# Side-chain replacements in a minibinder against a VapC family toxin

Our target was a bacterial VapC family toxin from a type II toxin-antitoxin system.

Target sequence: MRLLFDTHLLLWFTAGDARFTAQAREMLGDVRNEPLFSSISIWEIGIKQAAGRPDFRWDAKEVETTLRRAGWGELPFNALHAQHAAALPLYHRDPFDRALIGQAISETVTLLTVDTTLTRYPGPILLVYP

Starting binder: SMGDILRSIIARMRRVIAEIEEGNSADARAELKRLLKDFREVRREAKRERKDGDLSDDELDELDELAAEVERVLRRR

Folding the sequences together gives this model.
């Protein structure tokens, strides 16, 4: 199964953070699953890094490099993904999360998330809870 | 953690072995070689920096043995 990990899960994986849940780790270790990261998540991380928040310690280039070295694939963002994202109901306003949902619908990949508000969308979304 | 990265590389290598068994071997063997190189580089960095993550010495030995098995597969036809 192709698994698109949301931005929080990417950050926790690369940092070794305990919030990268046991369920997410089990799914990542299943050889039948293919872990993916979105170019949108890299953009989001870069924006937050550039904003200079003292509590945001990630570097977008370092995160991308780590994911690729770990054997993860990239899911590039394109215009079809953007059209699906734009058509989503306004249950959730974060444009990055909407883009990820649009990609999941367009590519028929499962979006892994800890955010319960995303489960209101009809797409292939899996809540991974600690 | 470096442990999670090493586990992810191993899982990817096992997927690529399955592709080799299904007859798509030239591209898949090249991919497997790249993954084995990446595993070894990350493993050396983890040792040098003492950043093995949450893995015990026994768990690291198990991962190293799985990587050695991949190397033996690459030497077969």
């Amino acid at each position: 199964m192709r698994l698109l990990f949301d931005t929080h899960l990417l950050l926790w994986f690369t940092a070794g953070d305990a919030r990268f849940t046991a369920q997410a780790r089990e799914m990542l270790g299943d050889v039948r699953n293919e872990p993916l990261f979105s170019s949108i998540s890299i953009w989001e991380i870069g924006i937050k890094q550039a904003a200079g928040r003292p509590d945001f310690r990630w570097d977008a280039k370092e995160v991308e490099t780590t994911l690729r070295r770990a054997g993860w694939g990239e899911l590039p963002f394109n215009a079809l993904h953007a059209q699906h994202a734009a058509a989503l109901p306004l249950y959730h306003r974060d444009p990055f999360d909407r883009a990820l949902i649009g990609q999941a619908i367009s590519e028929t990949v499962t979006l892994l998330t800890v955010d319960t508000t995303l489960t209101r969308y009809p797409g292939p979304i899996l809540l991974v809870y600690p | 953690s470096m442990g999670d990265i090493l586990r992810s590389i191993i899982a990817r290598m096992r997927r690529v072995i399955a592709e080799i068994e299904e007859g798509n071997s030239a591209d898949a063997r090249a991919e497997l070689k790249r993954l084995l190189k990446d595993f070894r580089e990350v493993r050396r960095e983890a040792k040098r920096e003492r950043k093995d993550g949450d893995l015990s010495d026994d768990e690291l030995d198990e991962l190293d043995e799985l990587a050695a098995e991949v190397e033996r597969v690459l030497r077969r036809r």

Every structure and every effect on binding here came from computation, not from experiment.

## p.Ser1Arg + p.Arg15Leu + p.Leu35Gln

Basically, these replacements pushed predicted binding far downward. Ser1, at the binder's tip, had made a backbone-to-backbone hydrogen bond with target Phe13, while binder Arg15 and Leu35 only grazed the toxin. The variant could not be placed reliably, so we couldn't see what gave way, and we kept the starting binder as the working design.

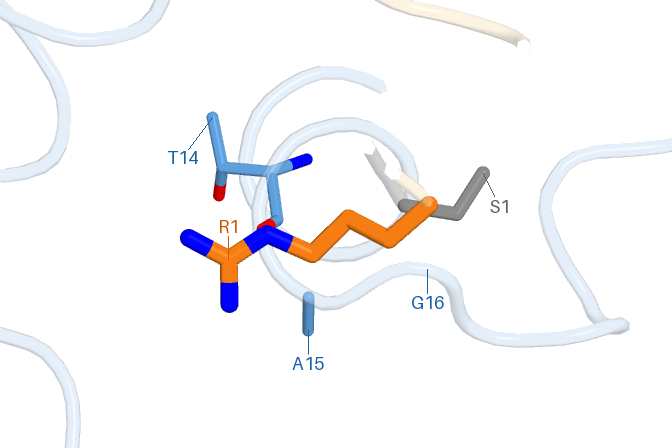
Here is p.Ser1Arg by target Thr14, Ala15 and Gly16, with the old side chain gray, the new one orange and the target blue. Throughout, dashed lines are the polar contacts of just the one model drawn; the discussion ignores those that don't recur across predictions.

## p.Asp4Glu + p.Arg14Glu + p.Arg15Glu

Predicted binding verdict for this trio: much worsened, with no dependable binding geometry. In the binder's first helix, Asp4 had lain against target Phe13 and formed a salt bridge with target Arg25, and Arg14 had rested on target Val31. Turning both arginines into acids near the target's Asp30 and Glu34 may have introduced repulsion.

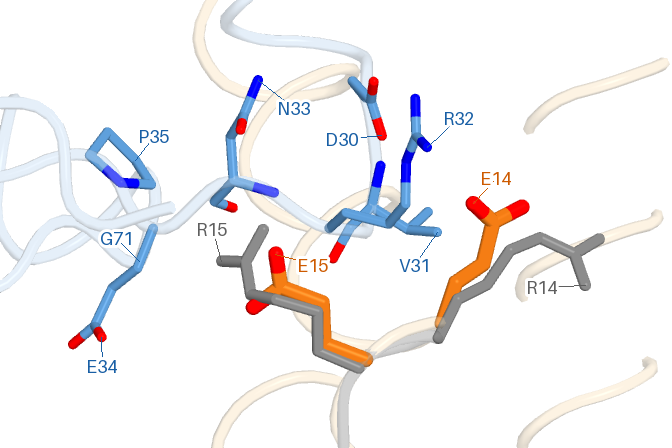
Overlaid on the earlier pose, p.Arg15Glu and p.Arg14Glu are shown by target Asp30, Val31, Asn33 and Glu34.

## p.Ile9Leu + p.Ala11Gly + p.Arg12Ala + p.Arg15Ile

Our model suggested that these replacements severely hindered recognition of the target, leaving the binder's position uncertain. Binder Ile9 had nestled against target Arg69 and Ala70; the other three residues made only glancing contact. Leucine branches differently from isoleucine, and glycine tends to loosen a helix, so either could have contributed.

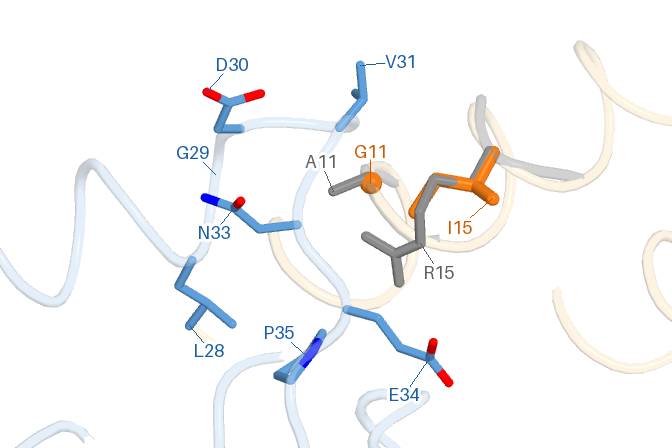
This overlay on the earlier pose shows p.Arg15Ile and p.Ala11Gly by target Leu28, Gly29, Val31 and Glu34.

## p.Ser1Asp + p.Ile5Leu + p.Ala11Asp + p.Arg12Lys

This set appeared highly detrimental to predicted binding, and no trustworthy complex emerged. Binder Ile5 had sat against target Phe13, Thr66 and Ala70, a largely nonpolar patch. Leucine may have fitted it poorly, or the aspartate at binder position 11 may have been unwelcome beside target Leu28 and Val31.

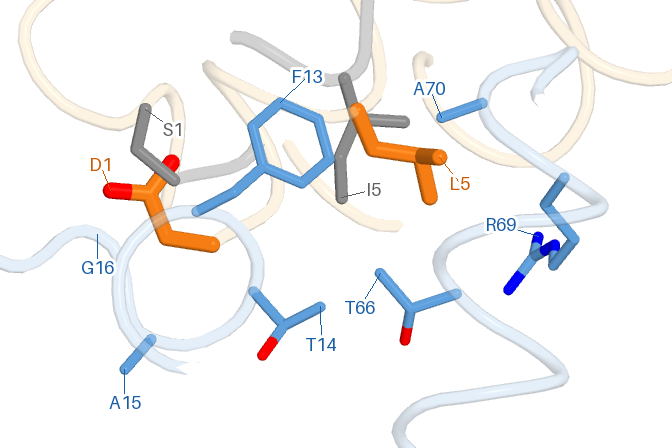
On the earlier pose, p.Ile5Leu and p.Ser1Asp are drawn with target Phe13, Thr14, Thr66 and Ala70.

## p.Ile5Phe + p.Glu45Asp

Basically, this pair pushed modelled binding downward, again without a reliable placement. Glu45, in the binder's second helix, had formed a salt bridge with target Arg69. Aspartate keeps the charge but has less reach, and phenylalanine was perhaps too bulky for the space binder Ile5 had occupied.

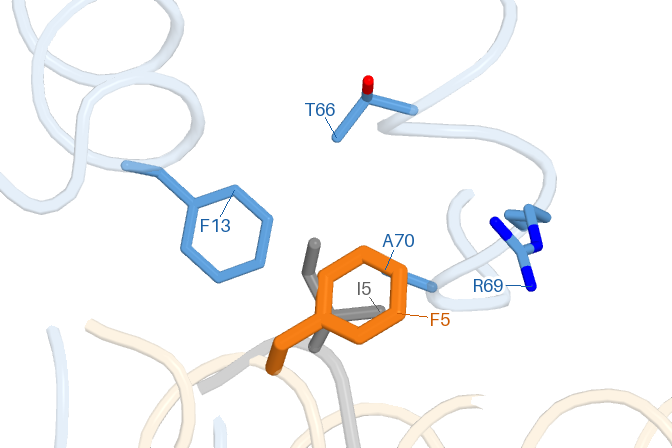
Here p.Ile5Phe is shown with target Phe13, Thr66, Arg69 and Ala70.

## p.Arg7Lys + p.Glu41Leu

Predicted binding verdict for these two: sharply worsened, with the docking unresolved. Binder Arg7 had sat near the like-charged target Arg25, and lysine kept that charge. Binder Glu41 only skimmed target Arg69, but leucine removed an acid from its neighborhood, which may have mattered.

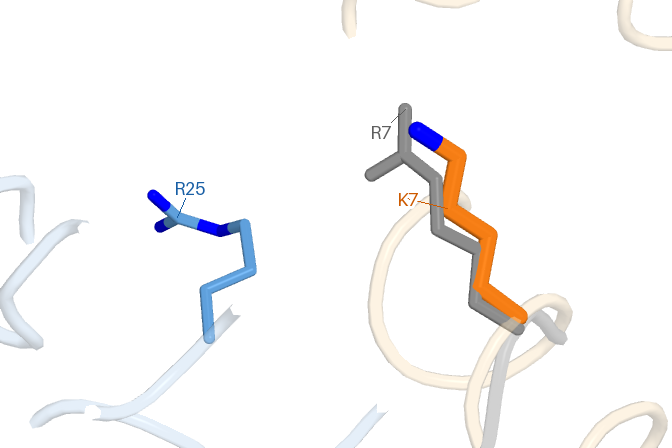
This view shows p.Arg7Lys with target Arg25.

## p.Ile5Glu + p.Ala11Ser + p.Leu35Ile + p.Glu41Ile

Our model suggested that this combination greatly hindered recognition, and it found no convincing arrangement. Notice that binder position 5 now offered a charge to the patch around target Phe13 and Ala70, while binder position 41 lost its charge near target Arg69. Both are plausible costs, though we couldn't separate them from the milder replacements.

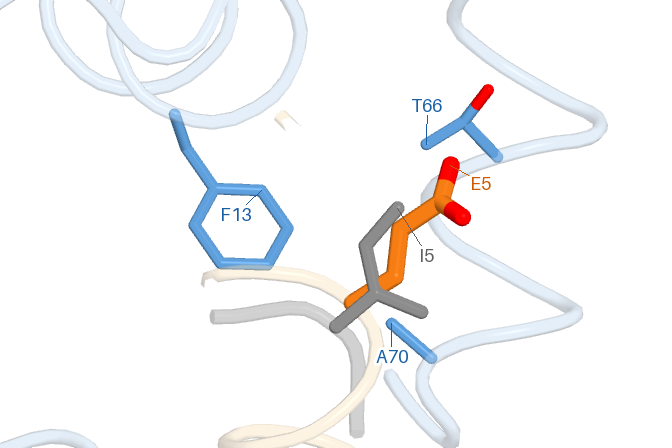
Laid onto the earlier pose, p.Ile5Glu is shown with target Phe13, Thr66 and Ala70.

## p.Ile5Met + p.Glu41Gln

These replacements appeared strongly detrimental to computed binding, with the complex again ill defined. Methionine kept binder position 5 nonpolar but lengthened it, and glutamine kept the shape of binder Glu41 without its charge. Perhaps length mattered at one site, or charge at the other. So far, the working design was still the starting binder.

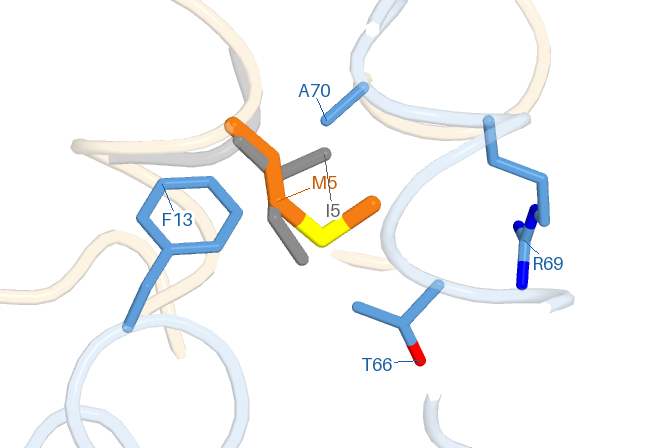
Here p.Ile5Met is drawn with target Phe13, Thr66, Arg69 and Ala70.

## p.Glu21Arg + p.Asp38Asn

Basically, this pair pushed predicted binding far upward, and it became the working design. In the binder's second helix, Asp38 had hardly reached target Arg69; Asn38 lay against it and hydrogen-bonded to its backbone. An amide can donate a hydrogen bond to a backbone carbonyl, which a carboxylate cannot. That is the likelier explanation, since binder position 21 made no lasting contact either way, but neither replacement was tried alone.

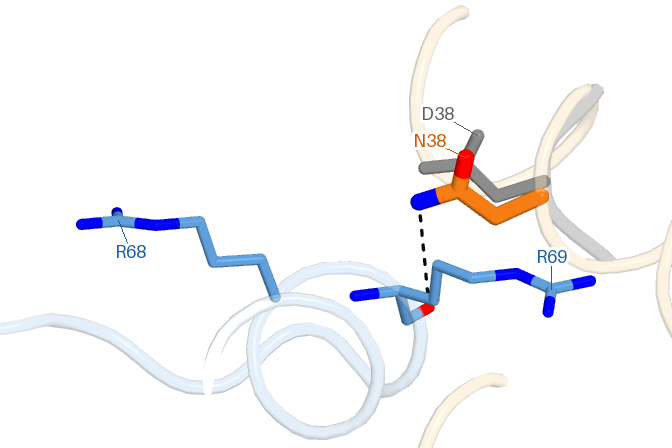
This view shows p.Asp38Asn with target Arg68 and Arg69.

## p.Ile5Val + p.Ala11Val

Predicted binding verdict for the two valines: improved, and we carried both forward. Binder Val5 kept target Phe13 and Ala70 but let go of Thr66. Binder Val11 added target Val31 to the Gly29 contact that alanine had by then, plausibly burying more nonpolar surface. Elsewhere on the binder, Glu41 gained a salt bridge with target Arg69, Ser1 regained its backbone bond with target Phe13, and Ser8 left target Leu28.

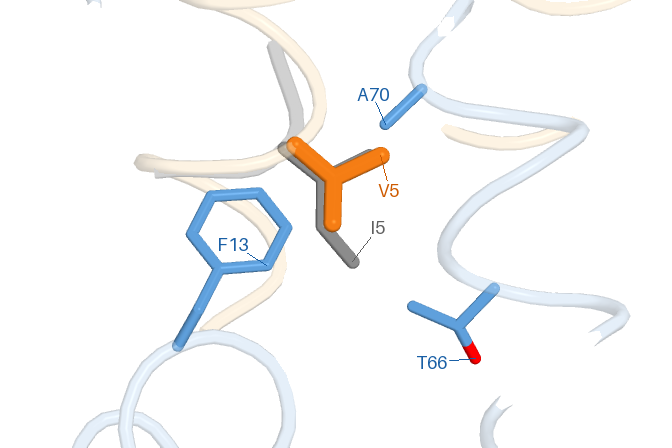
Here p.Ile5Val is shown with target Phe13, Thr66 and Ala70.

## p.Ser8Asn + p.Leu35Glu

Our model suggested that these replacements badly hindered recognition, giving no credible complex, so we dropped them. Binder Ser8 had hydrogen-bonded to target Trp72 and to the backbone of target Ala70. A small hydroxyl probably suited that spot better than a larger amide, although the new charge at binder position 35, near target Gly71, could also have been responsible.

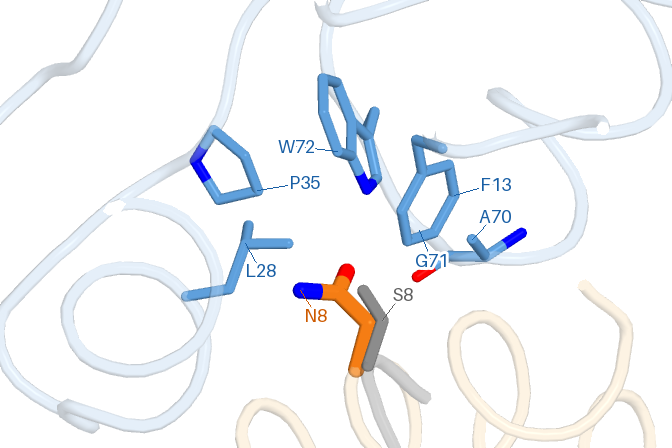
This close-up shows p.Ser8Asn with target Phe13, Ala70, Gly71 and Trp72.

## p.Ala18Leu + p.Ala28Asp + p.Leu66Val

This trio appeared beneficial to predicted binding and joined the working design. Leu18, in the binder's first helix, just reached target Val31, which alanine had not. Binder positions 28 and 66, in the second and third helices, had no stable contact before or after, so the contacts explained little of the gain.

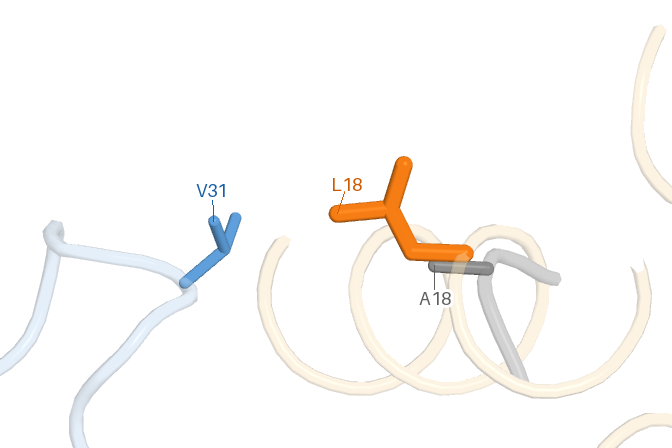
Here p.Ala18Leu is drawn with target Val31.

## p.Asp4Asn + p.Ile10Ser + p.Glu19Lys + p.Gly23Lys

Basically, these replacements pushed computed binding upward, and we kept all four. Binder Asn4 gave up aspartate's salt bridge with target Arg25, stayed against target Phe13 and hydrogen-bonded to its backbone. Binder Ser8 also settled against that phenylalanine as binder Val5 lost contact with it. Again an amide had found the target's backbone, which may have helped, though the other three replacements could have acted without touching the toxin.

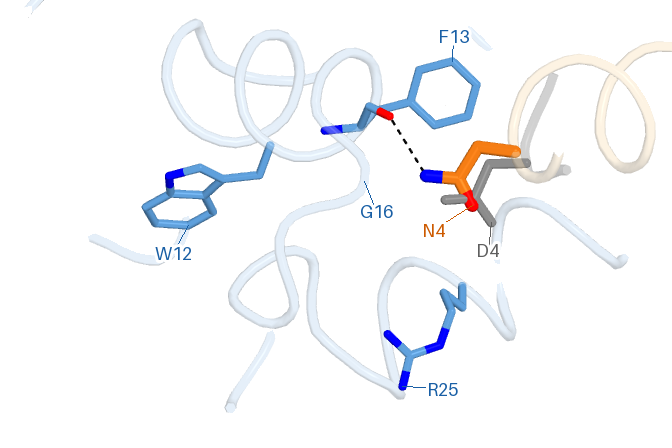
This view shows p.Asp4Asn with target Trp12, Phe13, Gly16 and Arg25.

## p.Leu18Glu + p.Val42Glu + p.Arg50Gly

Predicted binding verdict for this set: about steady, so the working design stayed as it was. Binder Glu42 formed a salt bridge with target Arg69, which valine had only brushed, but binder Glu45 lost its own. One acid seems simply to have displaced another. Binder Glu18 grazed target Val31 as leucine had, and position 50, in a binder loop, stayed out of contact.

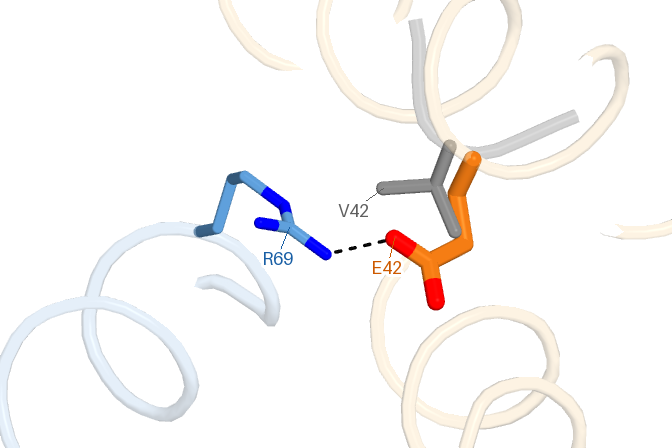
Here p.Val42Glu is shown with target Arg69.

## p.Val11Ile + p.Arg12Ala

Our model suggested that this pair left recognition essentially unaffected, and we did not adopt it. Binder Ile11 met target Gly29 and Val31 just as valine had. Alanine lost binder Arg12's hydrogen bond to the backbone of target Asn33 and its close fit against Pro35 and Gly71. But binder Arg15 took over that bond and leaned on target Glu34, while binder Leu18 closed on target Val31, perhaps compensating.

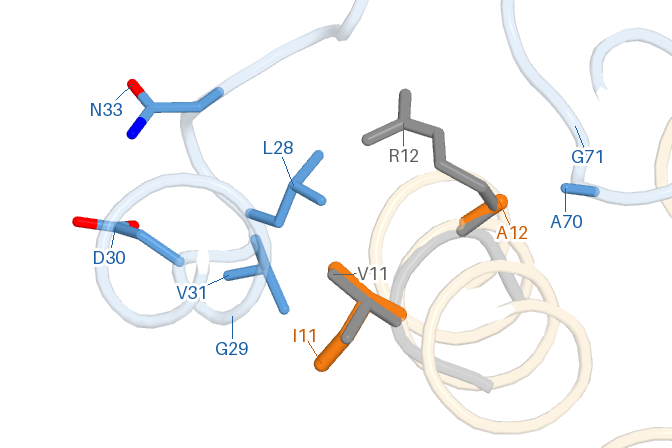
This close-up shows p.Val11Ile and p.Arg12Ala with target Gly29, Val31, Asn33 and Gly71.

## p.Asn4Glu + p.Val5Ile + p.Asp28Ala

These replacements appeared detrimental to modelled binding, and we set them aside. Binder Glu4 restored the salt bridge with target Arg25 but lost the hydrogen bond to target Phe13's backbone. Binder Ile5 regained target Thr66, binder Glu41 lost its bridge to target Arg69, and binder position 28 remained out of contact. The restored contacts apparently did not pay for the lost ones.

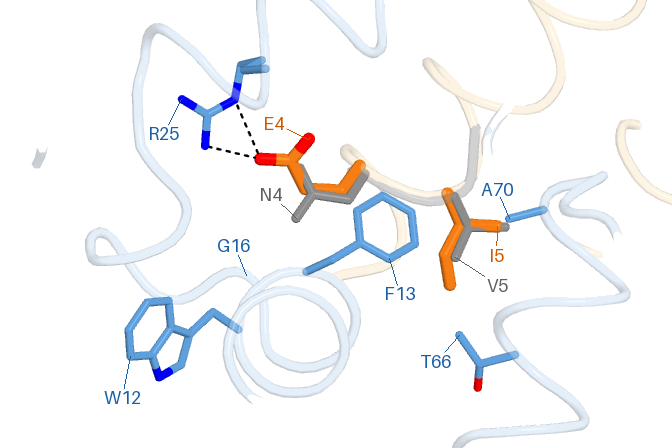
Here p.Asn4Glu and p.Val5Ile are drawn with target Phe13, Arg25, Thr66 and Ala70.

## p.Ser1Leu + p.Arg14Gln

Basically, this pair pushed predicted binding downward and was not kept. Binder Ser1 had by now shifted its backbone hydrogen bond to target Thr14; leucine lost it and only skimmed target Thr14, Ala15 and Gly16. Binder Gln14 still rested on target Val31, so the displaced tip is the more visible suspect, though the lost charge may also have counted.

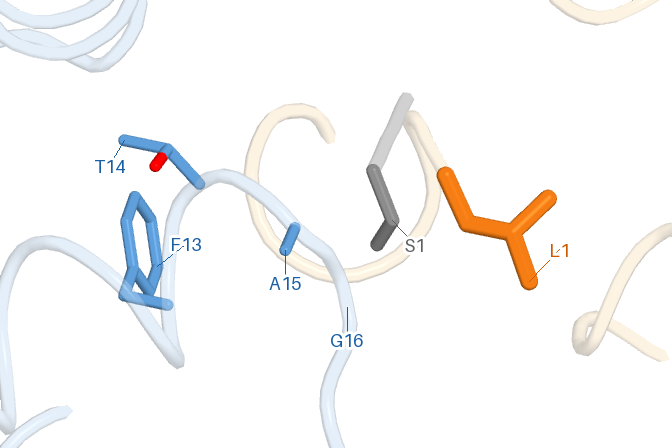
This view shows p.Ser1Leu with target Phe13, Thr14, Ala15 and Gly16.

## What this target wants

The best design was the one completed by p.Asp4Asn + p.Ile10Ser + p.Glu19Lys + p.Gly23Lys. It had a confidently modelled interface and was predicted to bind far better than the start.

Final binder: SMGNVLRSISVRMRRVILKIREKNSADDRAELKRLLKNFREVRREAKRERKDGDLSDDELDELDEVAAEVERVLRRR

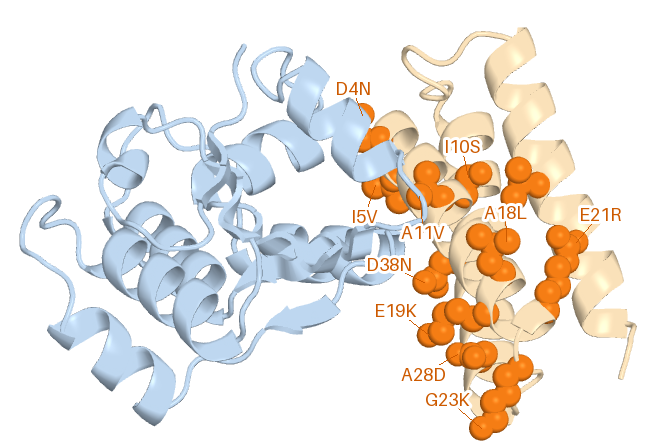
The whole final complex is shown with the target pale blue, the binder pale orange and side chains that differ from the start as orange spheres.

So what should you take home, remembering that replacements always came in groups? The predictions favored small polar residues that bond to the target's backbone: binder Asn4 at target Phe13, Asn38 at Arg69, Ser8 at Ala70, and Ser1, through its own backbone, at Thr14. Between these, they favored compact nonpolar side chains, with binder Val5 and Ile9 on target Ala70, and valine or isoleucine at binder position 11 against target Gly29 and Val31.

They also favored binder acids at 41 and 45 around target Arg69, where an extra acid added nothing, and binder arginines at 12, 14 and 15 along the target stretch from Val31 to Pro35, although Arg12 could be spared in one setting. On the binder, the predictions argued against replacing Ser1 or Ser8 with something larger, putting a long, bulky or charged residue at 5, neutralizing Glu41, or placing acids at 14 and 15.